Substitutions in a nanobody against ribosomal RNA small subunit methyltransferase D

The target is bacterial ribosomal RNA small subunit methyltransferase D: MPYYVRIIGGSLRGRRLRVVTEPPELRPIADRAREALFNILRRWEKERLFIDVFAGSGSVGIEALSRGAQQAVFIEKHPRLVRLLKDQLQQLGLAERATVLQADAYRWAQHWTPPKEPVTVFLGPPYADFVRRAVEMRQLIAELQAKLPPDSVLVVQTDSVYPPTELPDADHWEVRRYGRTQLCFWHKTNHAPF

The starting nanobody, numbered sequentially along its chain, is: EVQLVESGGGLVQPGGSLRLSCAASGSIFRINSGAWYRQAPGKGRELVAGIFSGDETAYADSVKGRFTISRDNAKNTLYLQMNSLRPEDTAVYYCAFSIRLRGSDPDDLYWGQGTLVTVSS

The two are predicted to dock like this:
């Protein structure tokens, strides 16, 4: 039986999105956490590039497009998920506002050239990567922090047992927890440190 | 007040085994996830093993195949079985739980005080 989530807000509110839930590490962010994510991102979601890294079924990037993101880029390495995501973007009429890159997120981040305008980036990796690939994950996050233009926002989804003090630039993250989901928000500023 | 108490550390020879336990006490609505960390002298704290939703487990490469994380939800207890111990496993081991105290509360991260494991001949 196919599993669906609903787009929560924006121009596509109420439309259904087919998602992959097996194996469990492919399950999309919970509805409560996705809603909270975009309530917090309200000032940084419209008329920007949104990058959905470890996109999975694309529920976060598609929600961003519905809520007014100018364009979305989806980074996903699995061919089946890439195909599902492209089909969903076409069915929702979003294909012209979306780019799907079949890529390994760790390599993508190393070679990515950021735009000059502010960007919102969401990292939703499998929770196991924070254990199995902890060094590479910290390097990925630090690479993005260095590359992001001023006024950009980086969001990292972790399991709620992950201590935010392990994130690069640890003192500058805002943290919210929604069940097993932890969302960590980092805002790139032009200002000197405190 | 919630307390996490680790036990099971000690001195062991290379190749030996230890089982660490971490019990959460207090008024708890739900424990969501558990993890074991370690900190060797002069090193940063390392996430060694985690047990997540659906009882999915993950291990750092340095311990995979030797360590097994598990939990007993009825006892609010997290375990780390450590086999084939090596001198480089010497560290203070910390447990962590993500805990919700009451149904309407946000989850929060709780730490034990640590238990020393020394692997030496």

All structures and binding outcomes described here come from computation, not from experiment.

What does A58->E + Y59->Q, in the nanobody's CDR2, do to the starting design? The variant is predicted to bind far more weakly. Originally, A58 rests against target A128 and V131, while Y59 grazes target V131 and R132. The variant has no reliably modelled position on the target, so its contacts are unknown. A charged glutamate may fit poorly where alanine meets a nonpolar patch, but either substitution could be responsible. The starting design remains the reference, the best design so far, on which each new variant is built.

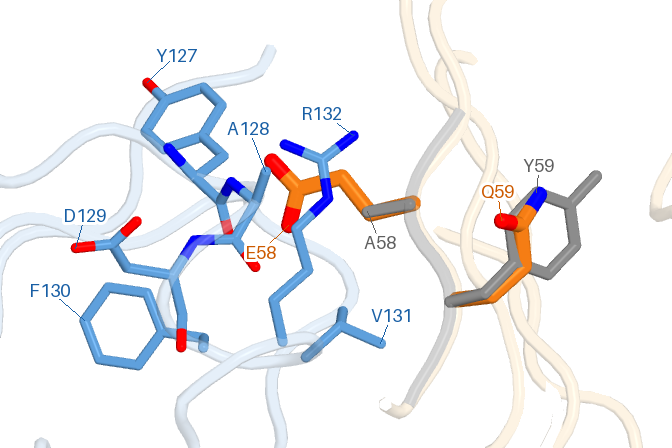
A58->E + Y59->Q laid onto the reference pose near target Y127 to R132, with old side chains gray, new ones orange and target residues blue. These views use one predicted model apiece and draw its polar contacts as dashes; the description keeps to bonds found in a majority of the models.

How does the nanobody fare with G34->Y + F52->V, in CDR1 and CDR2? Predicted binding is much weaker, and the pair is dropped. In the reference, G34 lightly touches target V161 and F52 lies against target Y127. No dependable pose emerges for the variant. Tyrosine may need room that glycine's surroundings cannot supply, and valine may be too short to replace the aromatic ring.

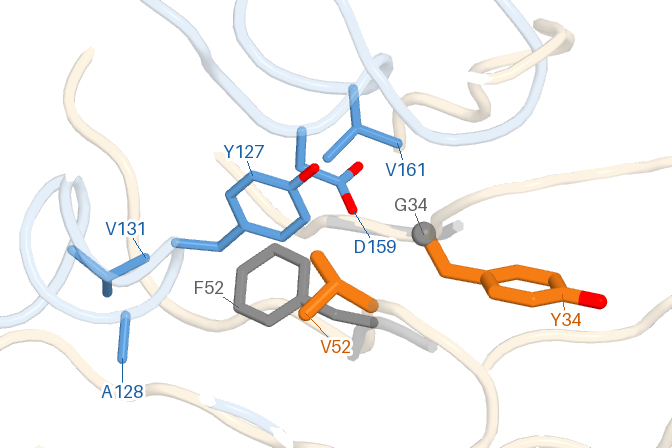
G34->Y + F52->V laid onto the reference pose, with target Y127, V131 and V161.

What follows from S33->I + D107->S, in CDR1 and CDR3? This variant is also predicted to bind far more weakly. Binder S33 had a hydrogen bond to target D159 and contact with V161, and binder D107 sat against target G179. The new complex cannot be placed with confidence. Isoleucine has no hydroxyl to offer D159, which is a plausible cause, although this pair cannot separate the two substitutions.

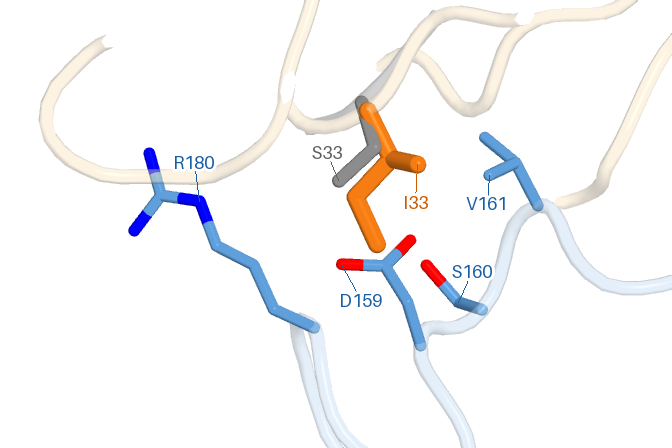
S33->I laid onto the reference pose, beside target D159, S160, V161 and R180.

What if two phenylalanines each gain a hydroxyl, as in F52->Y + F97->Y? The nanobody is predicted to bind much more weakly, so both phenylalanines stay. F52 contacts target Y127, whereas F97 in CDR3 only brushes target V161. Burying a polar group can be costly, but with no trustworthy pose for the variant, the contacts do not explain so large a loss.

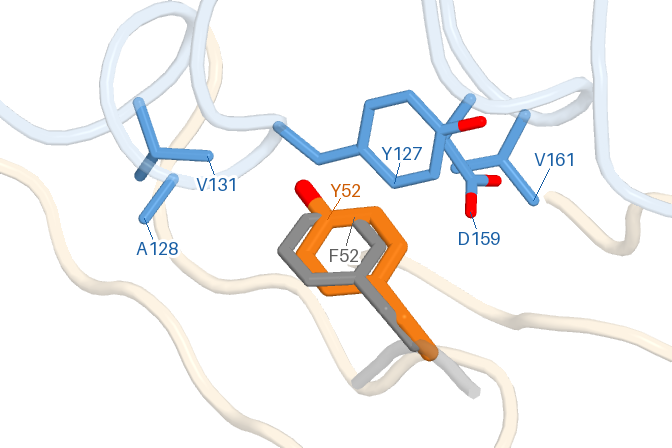
F52->Y laid onto the reference pose, among target Y127, A128, V131 and D159.

How does CDR3 take S98->D + L109->I? The prediction is far weaker binding, again without a credible pose. In the reference, S98 hydrogen-bonds to target S160 and touches V161, and L109 covers target V161 and P163. Aspartate would bring a charge close to that nonpolar surface, and isoleucine branches nearer the backbone than leucine does. Either might spoil the fit.

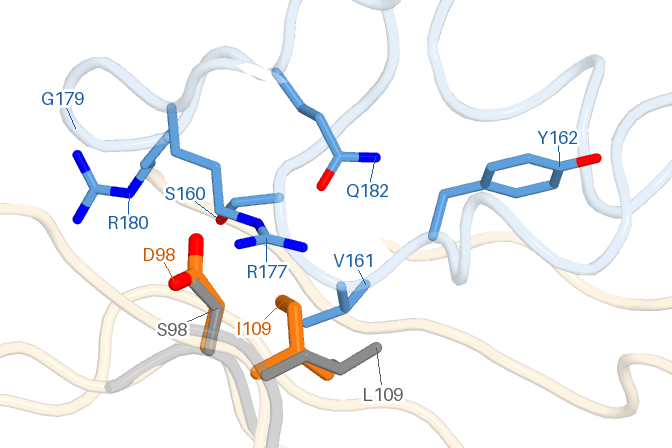
S98->D + L109->I laid onto the reference pose, with target S160, V161 and R177.

Where does N32->E + F97->V, in CDR1 and CDR3, lead? The variant is predicted to bind more tightly and becomes the reference. N32 lay against target R180, which E32 only grazes, and V97 skims target V161 just as F97 did. Elsewhere, binder S53 gains a hydrogen bond to R180 and binder E56 a salt bridge to target R132, while binder S98 loses its packing against target S160. The benefit may come from these indirect adjustments, and neither substitution can be credited alone.

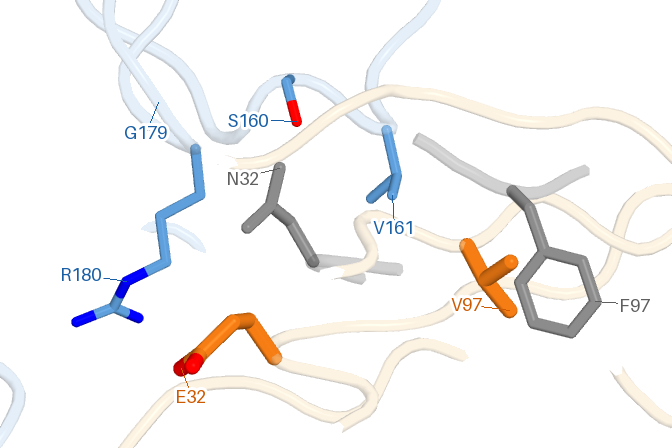
N32->E + F97->V, with target S160, V161, G179 and R180.

What comes of adding Y59->F + D107->N, in CDR2 and CDR3? Predicted binding is about the same, and the pair is not kept. F59, like the tyrosine, has only glancing contact with target V131 and R132. D107 hydrogen-bonded to the backbone of target R180, whereas N107 bonds to that of G179. Binder S98 and L109 gain packing, but the new S53 and E56 interactions disappear, as does the hydrogen bond from binder Y37 to the target V161 backbone. The gains and losses seem to cancel.

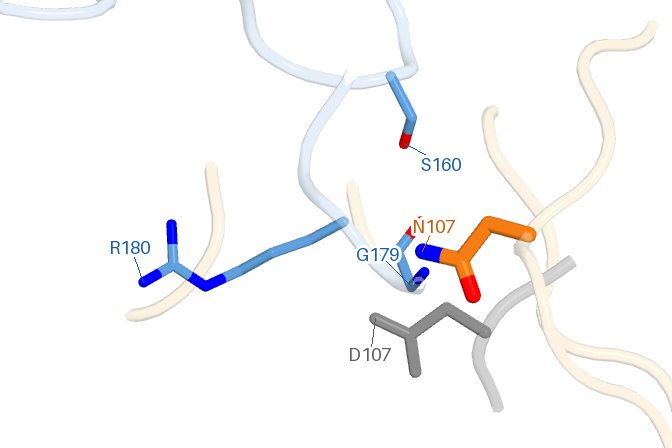
D107->N beside target S160, G179 and R180.

What does S53->E do by itself in CDR2? It is predicted to make the nanobody bind more tightly, and it is carried forward. Serine offered a hydrogen bond to target R180. Glutamate lies along both R180 and target R27 and forms a salt bridge with R27. Since this is the only substitution, the gain belongs to it, probably because a longer, negative side chain suits a site lined by arginines.

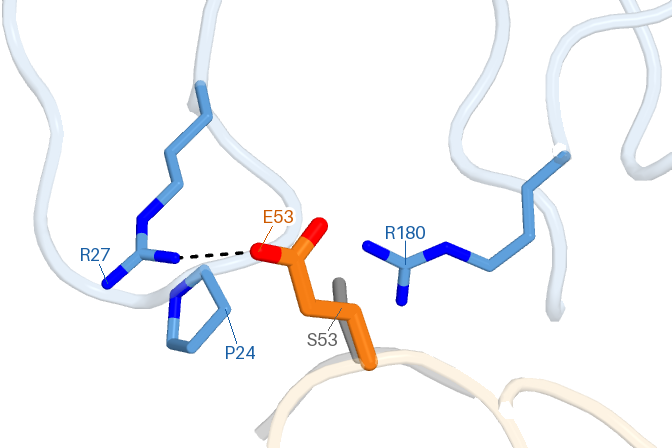
S53->E with target P24, R27 and R180.

And how does G50->N, in the same loop, turn out? This variant is predicted to bind far more weakly. Glycine scarcely reached target V131, while asparagine hydrogen-bonds to its backbone. However, the pose shifts, and binder A35 and F52 lose their packing against target V161 and V131, respectively. Making room for a side chain here apparently costs more than the hydrogen bond returns.

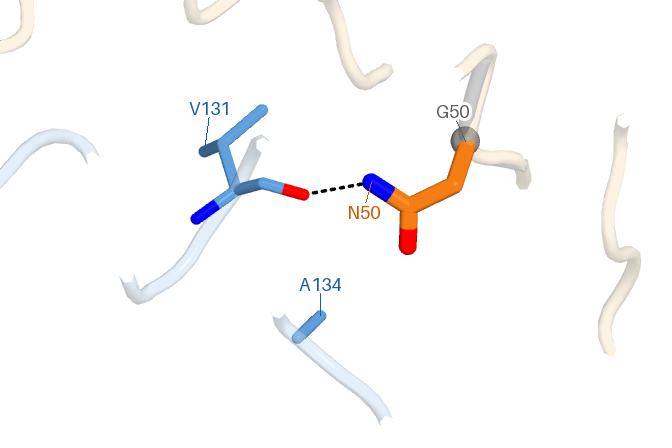
G50->N near target V131 and A134, with the old binder laid onto the new pose.

What happens when two CDR3 residues shrink, in A96->G + D107->S? Tighter binding is predicted, and both substitutions enter the reference. A96 pressed on target V161, which glycine hardly touches. S107 keeps the aspartate's hydrogen bond to the target R180 backbone but gives up packing against G179. These reduced contacts do not explain the gain. Still, S107 is acceptable in this setting, which casts suspicion on S33->I in the earlier pair.

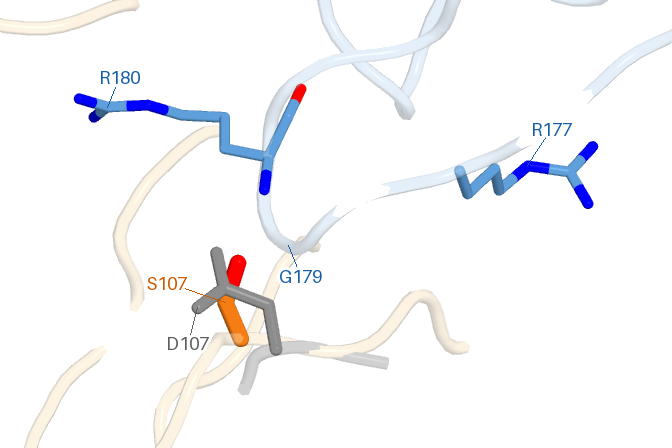
D107->S beside target R177, G179 and R180.

What is the effect of S98->P, also in CDR3? The nanobody is predicted to bind much more weakly. Serine's hydrogen bond to target S160 has no equivalent in the proline side chain, and the ring also restricts the backbone. No reliable pose is available to tell these effects apart. Both replacements tried here, aspartate in a pair and proline alone, are consistent with a need for a small, neutral hydrogen-bonding residue.

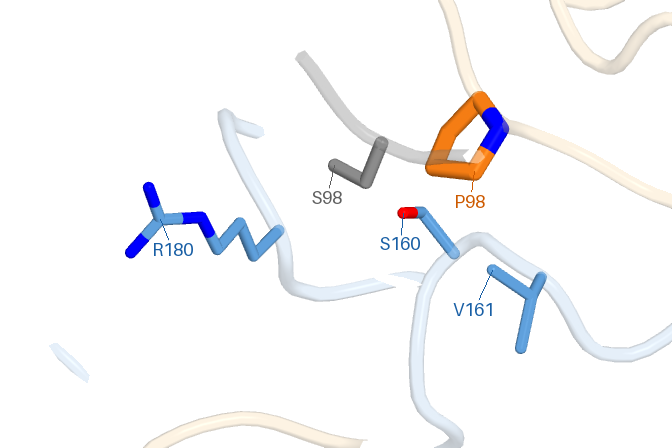
S98->P with target S160, V161 and R180.

How does a positive charge in CDR2, through G54->R, affect the design? Predicted binding is essentially unchanged, so glycine stays. G54 was just within reach of target P24, whereas arginine rests against it and forms a salt bridge with target E22. The added contacts bring no clear benefit, perhaps because holding a long, flexible side chain in place offsets them.

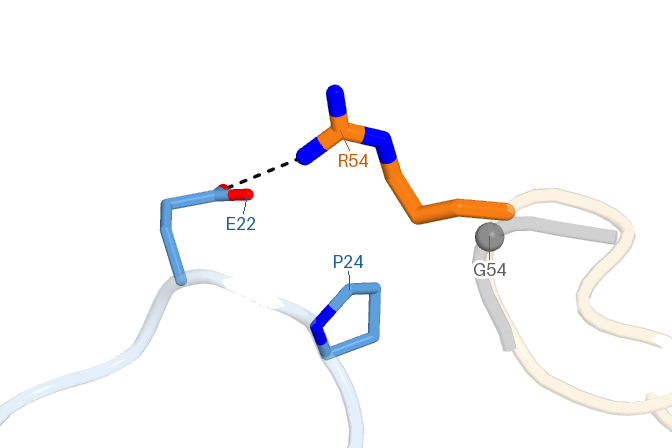
G54->R with target E22 and P24.

What about replacing glycines in CDR1 and CDR3, with G34->P + G96->T? The variant is predicted to bind far more weakly, and its placement is uncertain. Both glycines sit at the edge of contact with target V161. Proline could distort the backbone next to binder S33, and branched threonine could crowd its neighbours, but their separate effects are unknown.

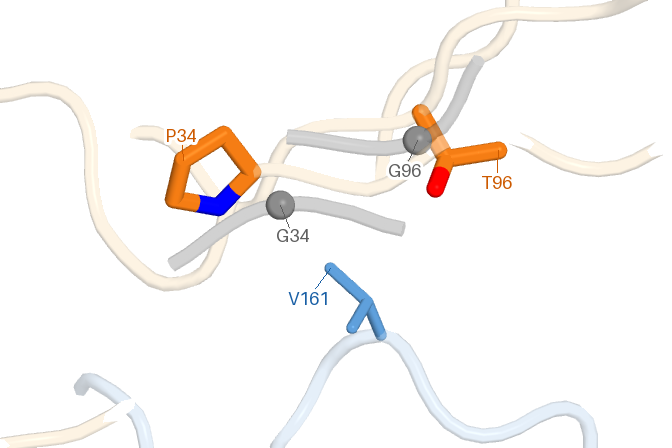
G34->P + G96->T near target V161.

What does S33->I do when made alone? Binding is predicted to be much weaker. Isoleucine lies against target D159, V161 and R180, but the serine's hydrogen bond to D159 is gone. Binder F52 also loses contact with target V131 and D159, and binder S107 loses its bond to the R180 backbone. This substitution is enough to cause a large loss, suggesting that the acidic D159 needs a small polar partner more than extra nonpolar bulk.

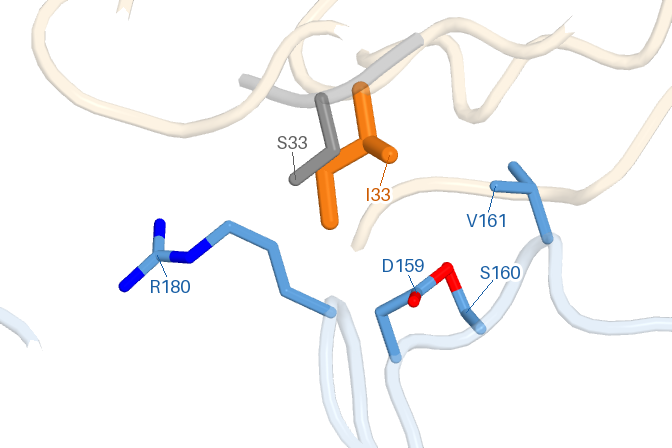
S33->I among target D159, S160, V161 and R180.

How does G34->R + A58->S, in CDR1 and CDR2, compare with the reference? It is predicted to bind far more weakly and yields no dependable pose. G34 was in faint contact with target V161, and A58 nestled against target A128, V131 and R132. Every variant that replaces G34 has fared badly, which hints at a need for glycine. Each carried a second substitution, though, and here the more polar serine may contribute.

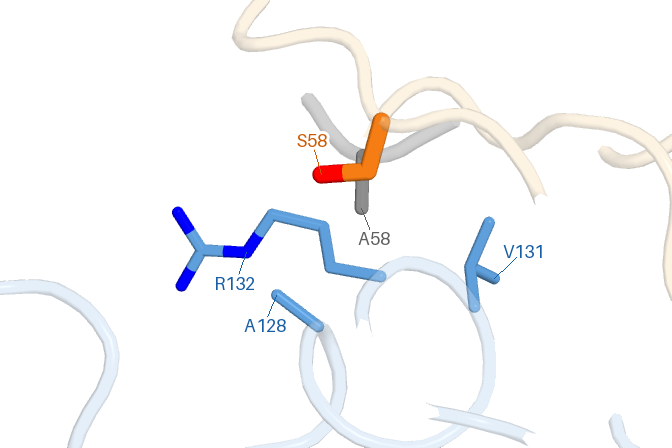
A58->S with target A128, V131 and R132.

What do the larger nonpolar side chains of A58->L + G96->F bring? The result is much weaker predicted binding. F96 reaches target V161 and P163, but L58 keeps only a light touch on target V131, and the pose moves. Binder S33 trades target D159 for S160, and binder F52 picks up V161 and R180. Binder E32 loses the salt bridge it now makes with R180 in the reference, and binder L47 leaves target Y162. The added bulk seems to push the nanobody out of its favored position.

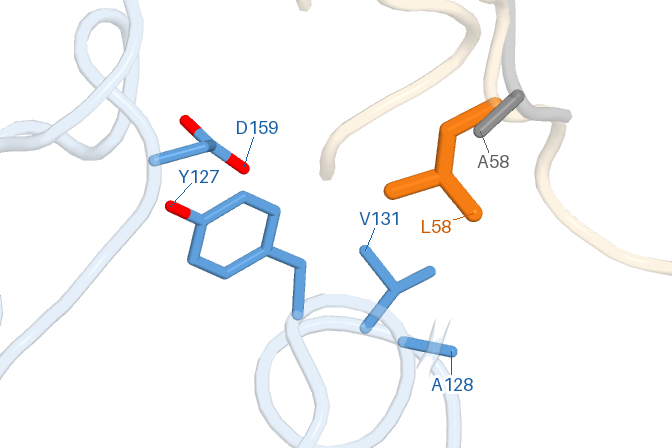
A58->L near target Y127, A128 and V131, with the old binder laid onto the new pose.

What results from E32->L + E53->S, in CDR1 and CDR2? The variant is predicted to bind far more weakly. Both glutamates formed salt bridges with target R180, and E53 also paired with target R27 and touched P24. Leucine and serine merely lie against R180. Among other changes, binder S107 moves its hydrogen bond to the target G179 backbone and binder F52 leaves target A128. Lost charge pairing is the likely cause, in keeping with the earlier gain from S53->E, although the share due to position 32 is not isolated.

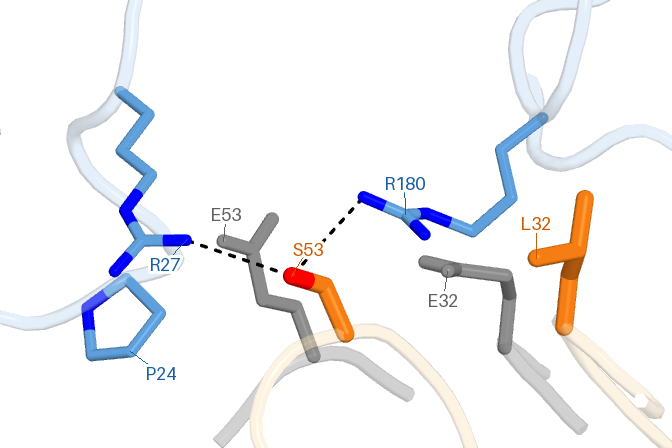
E32->L + E53->S with target P24, R27 and R180.

The best design overall carries N32->E + S53->E + A96->G + F97->V + D107->S. It is predicted to bind far more tightly than the starting nanobody, and its interface is modelled with confidence.

Its sequence is: EVQLVESGGGLVQPGGSLRLSCAASGSIFRIESGAWYRQAPGKGRELVAGIFEGDETAYADSVKGRFTISRDNAKNTLYLQMNSLRPEDTAVYYCGVSIRLRGSDPSDLYWGQGTLVTVSS

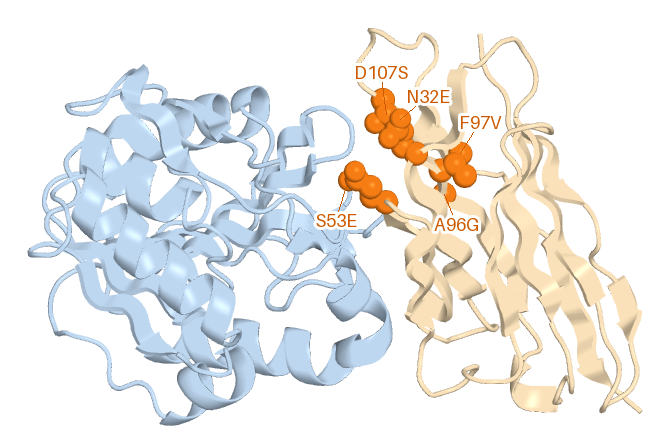
The whole final complex, with the target pale blue, the binder pale orange and the side chains that differ from the start as orange spheres.

The predictions favor a binder that meets this target's arginines with acidic side chains. Binder E53 pairs with target R27 and R180, E32 with R180, and E56 with R132, and the evidence is most direct for position 53. They also favor small polar residues facing the target's D159 and S160, supplied by binder S33 and S98. Position 107 appears more tolerant, with aspartate, asparagine and serine each able to bond to the target backbone.

Nonpolar contacts complete the modelled interface. Binder A35, Y37 and L109 gather around target V161, with Y37 also bonding to its backbone, while binder L47, F52 and A58 cover the patch around target V131. The favored design keeps phenylalanine at 52, alanine at 58 and glycine at 34, 50 and 96, although of these only position 50 is tested alone. The predictions argue against adding bulk at those small positions, replacing the serines at 33 and 98, or removing the negative charges that face target R27 and R180.